The target is a bacterial GCN5-related N-acetyltransferase, or possibly one domain of it: MMEWHWLPFQELSTVQLYAAMQLRQRVFVLEQTCVFQDADGIDLHSWHGLGYLPNGELGAYARIVPPGQAFHLPSIGRVVTAPELRGKSAGYELMQQAMAQTARLFPGHDVKIGAQAHLQRFYSRFGFQPVGELYDEDGISHIHMIAPAAP

The starting design is a 93-residue minibinder: QSPEQKKFDEVYNSLKEAIEIAGKLGDKELFRKAISKFYEYYFGLSLEEVKNIKNPKEFFLFFPGKEFYELAYEVGKKVGDEELAKIFEKVLQ

In silico complex, binder last:
């Protein structure tokens, strides 16, 4: 439903970068009131997934982090959808795109994420299973999860 | 659209409709059942777990949007479910 672009940091236009950061701040800072260093330097080494609506607005975003930055495994993070898209499986489409692109970039690798604990059921639909214990990060409960490499 | 994506949307619309009907009928039991099924299906959470969430805004990340919470709040108030209405009020602030 959305038009997807997956770009390494160096290939983002300034407008694309701004749109990605704007959406992340809208969800994490404004909606969730989470105070943290969102722009954490990992963006510089990542592939940025931009899902555009037909009207040209950014509807969904995620980043793919290469092995050795966040974890020894490749990771998917900063997964967000625009509030007006919720209730229309936009998050499902985003994760399908991110998993497919991660498999293209890092074939044969399991994928690791740090998930908000209440989203475990959602991520399990993509093969993720919890590993380790719950931990608190910036006032939000989290758990690590690993999905096996695509066959 | 995959069958899984289609099912995701169909369940959401069915549960949203059940909440609307509960509001029209003033049916607290139907309201609680619909909300319970919503959280169980999408989050794997019981109503007890939902009531104990420290930061209800955690539910804003993917699903559902503000429109759903506005409906749930209004119906919760109408059917007299003060406990759930307070949770949705905190989400909406």
């Amino acid at each position: 439903m959305m038009e997807w672009h997956w770009l390494p940091f160096q290939e983002l236009s300034t407008v694309q970068l701004y749109a990605a950061m704007q959406l992340r701040q809208r969800v994490f800072v404004l909606e969730q009131t989470c105070v943290f260093q969102d722009a954490d330097g990992i963006d510089l080494h990542s592939w940025h997934g931009l899902g555009y609506l037909p009207n040209g607005e950014l509807g969904a975003y995620a980043r793919i982090v290469p092995p050795g930055q966040a974890f020894h495994l490749p990771s998917i993070g900063r997964v967000v959808t625009a509030p007006e898209l919720r209730g229309k499986s936009a998050g499902y489409e985003l994760m399908q795109q991110a998993m497919a692109q991660t498999a293209r970039l890092f074939p044969g690798h399991d994928v690791k994420i740090g998930a908000q604990a209440h989203l475990q059921r959602f991520y399990s639909r993509f093969g993720f299973q919890p590993v380790g214990e719950l931990y608190d990060e910036d006032g939000i409960s989290h758990i690590h999860m690993i999905a096996p490499a695509a066959p | 659209q995959s069958p899984e994506q289609k099912k995701f949307d169909e369940v959401y619309n069915s549960l949203k409709e059940a909440i609307e009907i509960a509001g029209k009928l003033g049916d607290k039991e139907l309201f609680r059942k619909a909300i319970s099924k919503f959280y169980e299906y999408y989050f794997g959470l019981s109503l007890e777990e939902v009531k104990n969430i420290k930061n209800p805004k955690e539910f804003f990340l993917f699903f559902p949007g503000k429109e759903f919470y506005e409906l749930a709040y209004e119906v919760g108030k109408k059917v007299g479910d003060e406990e759930l209405a307070k949770i949705f009020e905190k989400v909406l602030q």

The site includes a target loop from Arg86 to Ser89, the following helix bearing Tyr92, and a stretch from His118 to Arg125. The binder meets it with helices 1, 2 and 4 and the loop after helix 4. All structures and effects on binding here are computed, not measured. Each variant is built from the best design so far, the incumbent, and compared with it. Replacements are always in the binder.

The first variant, p.Gly65Pro, alters a loop glycine that grazes target Pro83 and Arg86. Predicted binding is reduced, and no reliable pose emerges. Proline restricts the backbone, which this loop may tolerate poorly while it also contains Pro64.

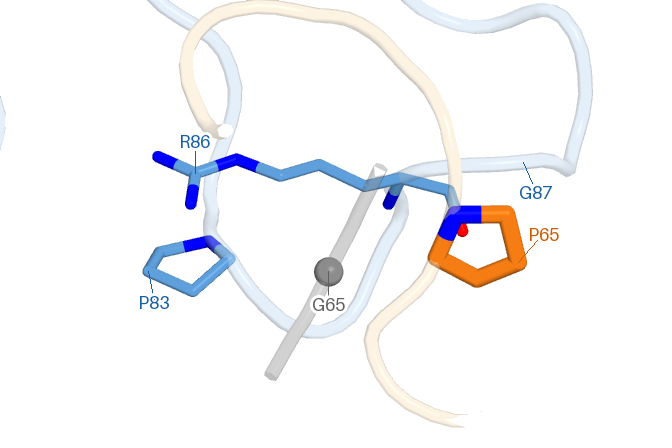
p.Gly65Pro beside target Pro83, Arg86 and Gly87, with the old side chain in gray, the new one in orange and target residues in blue. Dashes in these pictures mark polar contacts in a single prediction; the text counts only contacts that most of the models share.

In p.Glu4Gln/p.Lys57Thr/p.Pro64Gln, the original Glu4 rests on target Tyr92, Lys57 brushes target Glu31 to Thr33, and Pro64 lies at the edge of target Arg86. Predicted affinity decreases sharply. The placement is uncertain, and no single replacement can be blamed.

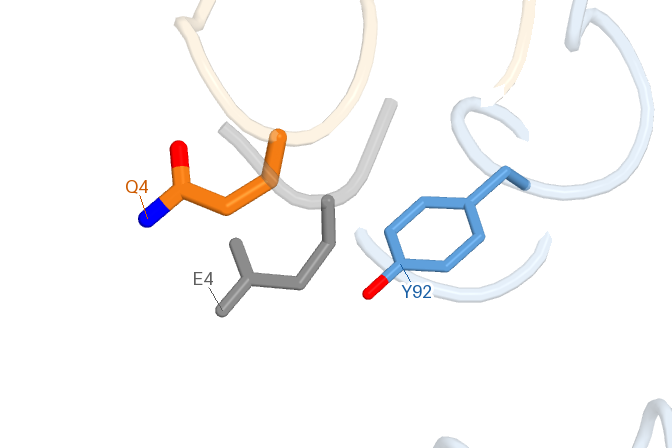
p.Glu4Gln near target Tyr92, overlaid on the incumbent's pose.

The replacement p.Asp9Arg reverses a charge in helix 1, where the aspartate lies against target Lys88 and hydrogen-bonds to the backbone of target Ser89. This variant ranks far lower and has no dependable pose. Losing that bond and placing a cation beside a lysine may both be costly in this background.

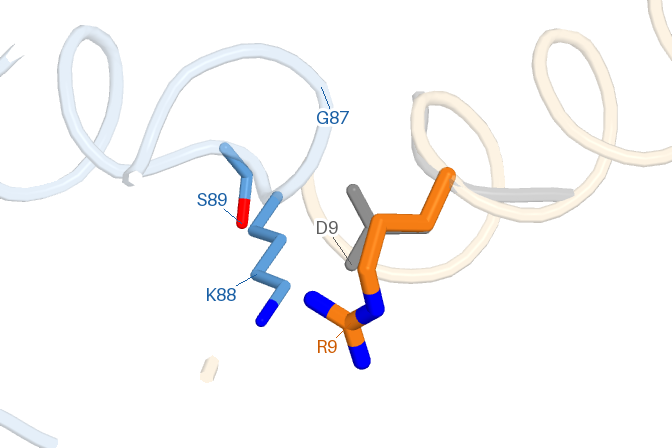
p.Asp9Arg near target Gly87, Lys88 and Ser89, overlaid on the incumbent's pose.

Next, p.Phe59Tyr/p.Pro64Lys changes a helix 4 ring that sits against target His118, along with the proline near target Arg86. The predicted effect is strongly negative. Without a credible complex, the contacts offer no explanation.

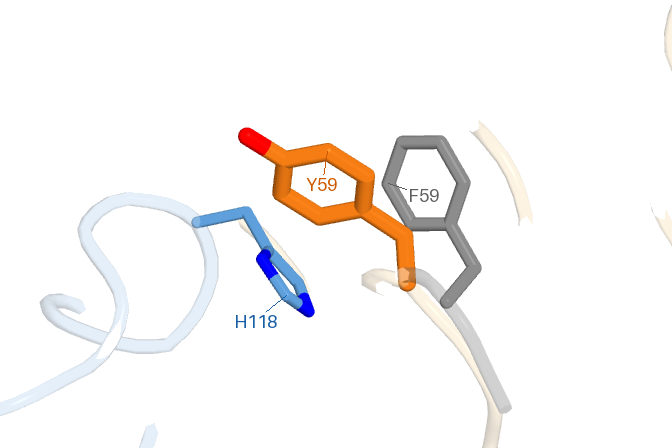
p.Phe59Tyr near target His118, overlaid on the incumbent's pose.

The variant p.Asp9Arg/p.Pro64Ala again replaces the aspartate at target Lys88 and Ser89, now with alanine for the proline near target Arg86. Predicted affinity increases, and this becomes the incumbent. Arg9 lies along Lys88 without the old hydrogen bond, while Ala64 lightly touches Arg86 and Gly87. Binder Gln5 moves from target Ser89 toward Glu93, and binder Tyr41 gains packing on target Arg125. Since Arg9 alone ranks far lower, Ala64 makes the difference, perhaps by letting the loop relax.

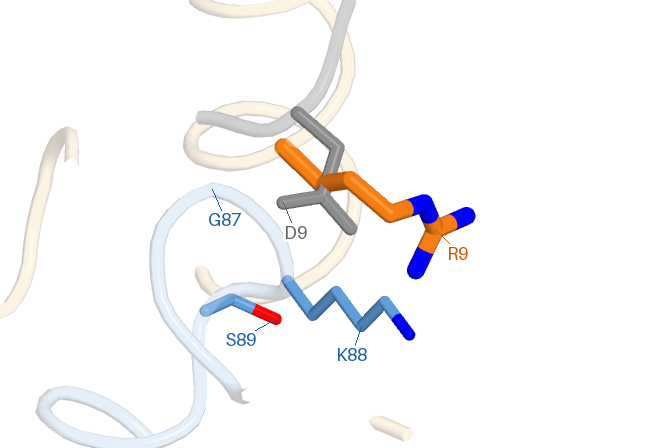
p.Asp9Arg with target Gly87, Lys88 and Ser89.

In helix 2, p.Tyr42Phe removes the hydroxyl from a residue with only marginal contact to target Arg121 and Phe122. Predicted binding is greatly reduced, leaving the pose unresolved. Such light contacts do not explain the loss; the hydroxyl may support the binder's own structure.

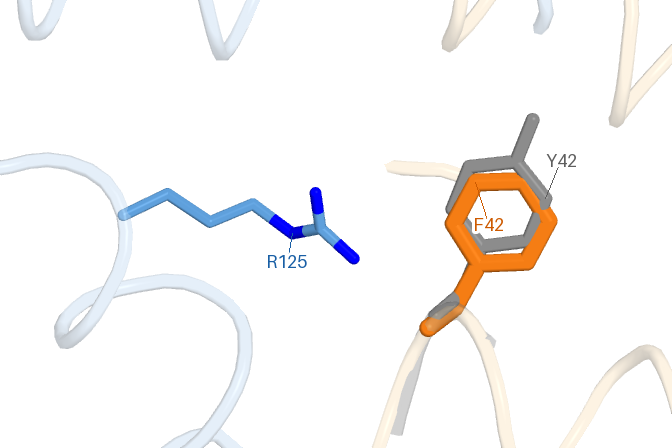
p.Tyr42Phe near target Arg125.

Of the residues changed in p.Tyr39Phe/p.Glu58Gln/p.Phe59Tyr, only Glu58 steadily touches the target in the incumbent, at His118 and Ile140. The combination ranks much lower. It yields no trustworthy pose, and the individual effects cannot be separated.

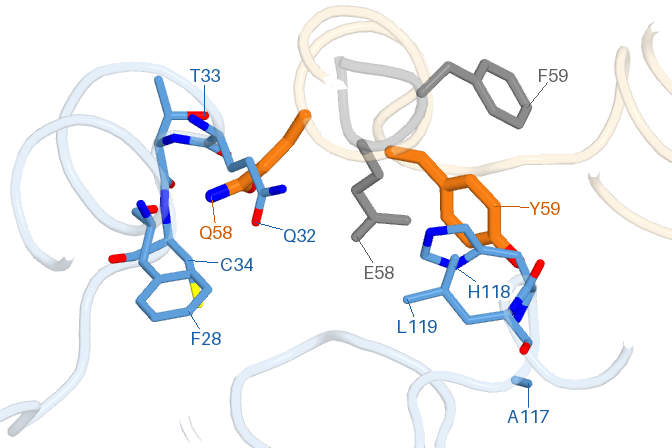
p.Glu58Gln/p.Phe59Tyr near target Gln32, Cys34, His118 and Leu119, overlaid on the incumbent's pose.

With p.Gln5Met/p.Glu58Gln, the same glutamate changes together with a glutamine that rests on target Tyr92 and Glu93. There is a large decrease in predicted affinity, and the binder is not placed with confidence. Methionine may suit this partly polar surface poorly, but its effect is not isolated.

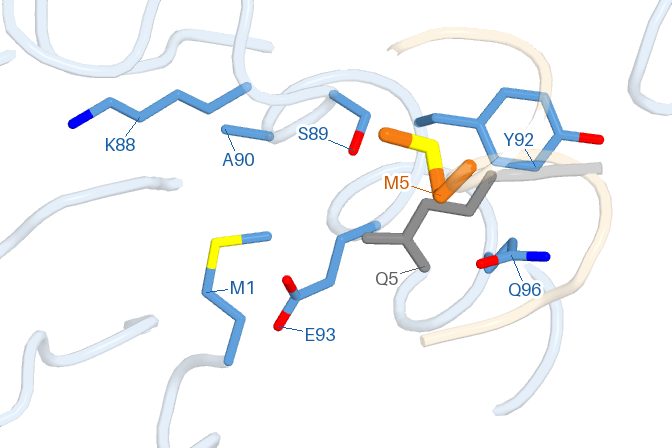
p.Gln5Met near target Ser89, Tyr92, Glu93 and Gln96, overlaid on the incumbent's pose.

The variant p.Ser2Asn/p.Phe43Tyr/p.Gly65Pro involves a serine hydrogen-bonded to target Gln96, a phenylalanine against target His118, and the glycine skirting target Arg86. Predicted binding is improved, and all three replacements are carried forward. Asn2 only grazes Gln96, but Tyr43 covers both His118 and Leu119, and Pro65 packs against Arg86. Binder Leu61 shifts from target His118 and Leu119 to Glu31. Proline may fit at 65 now that its neighbor is alanine, although the credit belongs to the set.

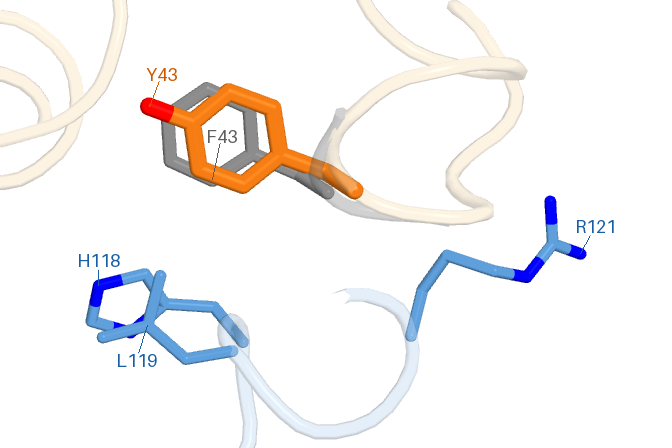
p.Phe43Tyr with target His118, Leu119 and Arg121.

In p.Arg9Tyr/p.Phe62Leu, the outgoing arginine contacts target Lys88 and hydrogen-bonds to Ser89, while the loop phenylalanine nestles among target Val79, Leu119 and Phe122. The predicted effect is markedly negative, with no reliable pose. Leucine may underfill that hydrophobic patch, though Tyr9 could also be responsible.

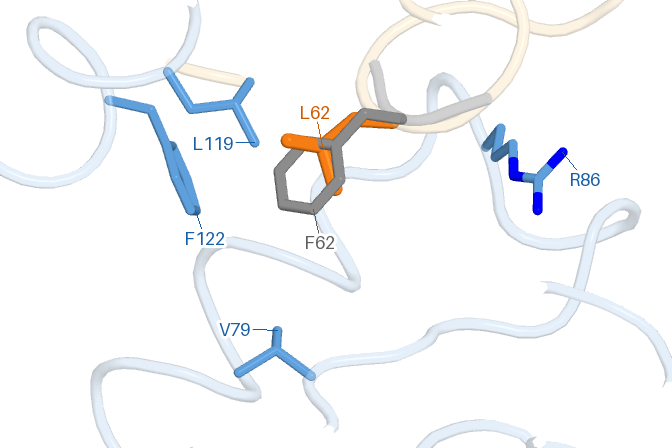
p.Phe62Leu with target Val79, Arg86, Leu119 and Phe122.

Now p.Phe59Tyr is made alone, at a ring that leans on target His118. It ranks higher and becomes the incumbent. Tyr59 keeps the packing and adds a hydrogen bond to His118 through its backbone, suggesting a better-seated helix rather than a bond from the new hydroxyl. Its earlier poor showings may reflect the accompanying replacements or the older backgrounds.

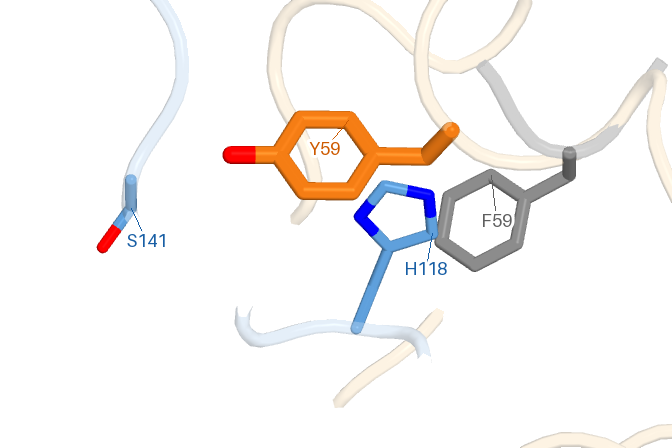
p.Phe59Tyr with target His118 and Ser141.

The replacement p.Glu4Ile removes a glutamate that both lies against and hydrogen-bonds to target Tyr92. Predicted affinity decreases steeply. Ile4 still touches the ring but cannot make the bond, and binder Phe8 loses its own contact with Tyr92. A salt bridge gained between binder Glu40 and target Arg121 does not compensate. The glutamate's reach and carboxylate probably help to position helix 1.

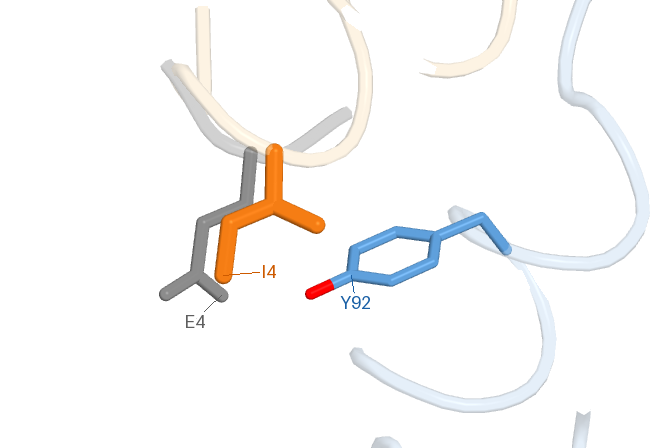
p.Glu4Ile with target Tyr92.

On its own, p.Glu58Gln neutralizes a residue that now only brushes target His118. The predicted effect is positive, so Gln58 is retained. It settles against target Ile140, where a neutral amide is plausibly easier to shield from water than a carboxylate. As with Tyr59, the earlier combinations give a poor guide to its effect here.

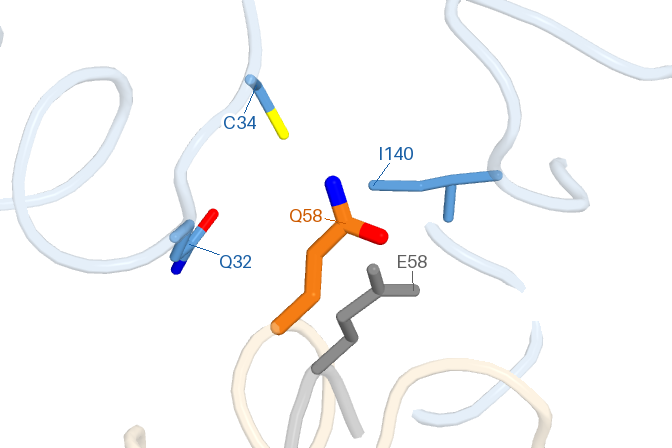
p.Glu58Gln with target Gln32, Cys34 and Ile140.

The variant p.Arg9Glu/p.Tyr41Ile/p.Tyr59Ala replaces the arginine on target Lys88, the tyrosine on target Arg125 and the tyrosine spanning target His118 and Ile140. Predicted binding is much reduced. Glu9 keeps the Lys88 contact and bonds to Ser89, and the backbone hydrogen bonds at 41 and 59 survive. However, Ile41 no longer packs on Arg125, and Ala59 falls short of Ile140. Binder Gln5 also loses its bond to target Ser89, and binder Phe8 its contact with target Phe122. Lost aromatic packing is a likely, though unisolated, cause.

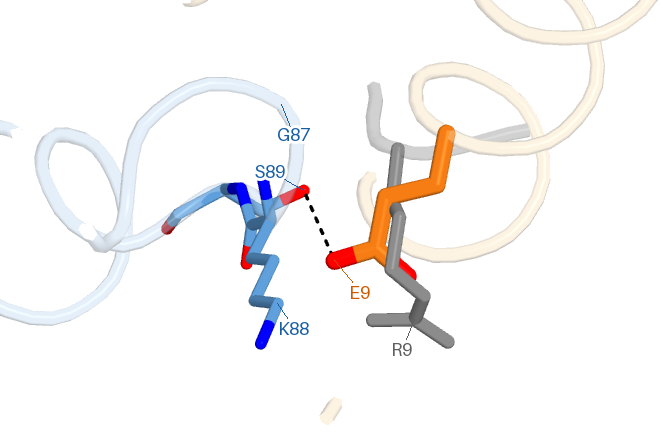
p.Arg9Glu with target Gly87, Lys88 and Ser89.

In p.Glu4Asp/p.Phe8Tyr/p.Tyr43His, Glu4 starts out bonded to target Tyr92, Phe8 lies among target Ser89, Tyr92, Phe122 and Arg125, and Tyr43 covers target His118 and Leu119. The variant ranks far below the incumbent. The shorter Asp4 scarcely reaches Tyr92, Tyr8 loses Ser89 and Phe122, and His43 trades its packing for hydrogen bonds to His118. The new polar contacts apparently do not repay these losses.

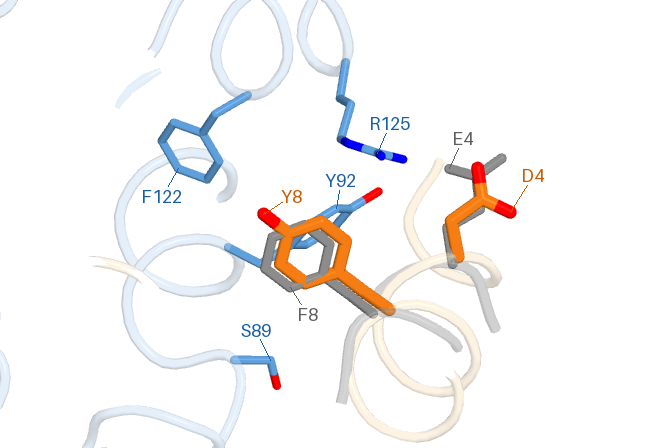
p.Glu4Asp/p.Phe8Tyr with target Ser89, Tyr92, Phe122 and Arg125.

The pair p.Glu4Met/p.Tyr43Pro revisits the glutamate on target Tyr92 and the tyrosine over target His118 and Leu119. Predicted affinity decreases greatly, and no convincing pose remains. Methionine lacks the carboxylate, while proline removes the aromatic ring and may distort helix 2; either could account for the result.

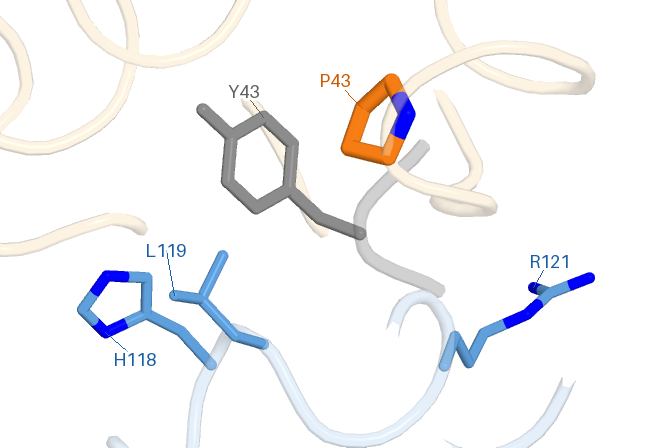
p.Tyr43Pro with target His118, Leu119 and Arg121.

The best design overall carries p.Ser2Asn/p.Asp9Arg/p.Phe43Tyr/p.Glu58Gln/p.Phe59Tyr/p.Pro64Ala/p.Gly65Pro. It ranks far above the start and has a confidently predicted interface: QNPEQKKFREVYNSLKEAIEIAGKLGDKELFRKAISKFYEYYYGLSLEEVKNIKNPKQYFLFFAPKEFYELAYEVGKKVGDEELAKIFEKVLQ

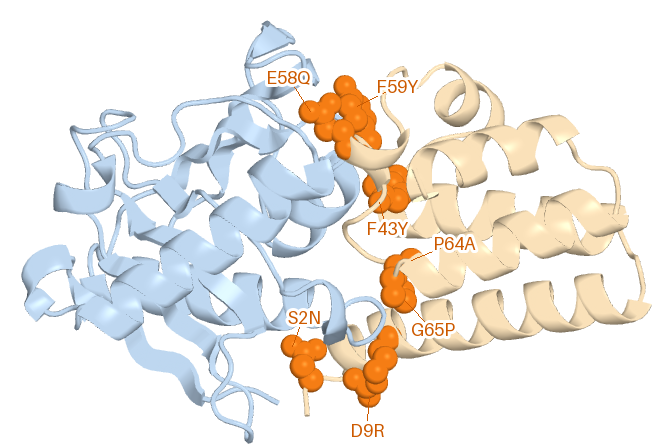
The final complex, with the target in pale blue, the binder in pale orange and side chains that differ from the start as orange spheres.

Against this target, the predictions favor aromatic packing bordered by well-placed polar groups. Binder Phe8, Phe62 and Phe63 gather around target Phe122, tyrosines at binder positions 43 and 59 meet target His118, and binder Tyr41 lies against target Arg125. At target Tyr92, the preferred partners are glutamate at binder position 4 and glutamine at 5, while neutral glutamine at 58 suits target Ile140. The binder loop grips target Arg86 and Gly87 through backbone hydrogen bonds from Leu61 and Phe63, and does best with Ala64 and Pro65.

The predictions argue against replacing binder Glu4 or removing the hydroxyl of binder Tyr42 and, on the weaker evidence of combined replacements, against shrinking the interface aromatics. Arg9 and Pro65 are favored only in designs that also carry Ala64, so neither should be transferred alone.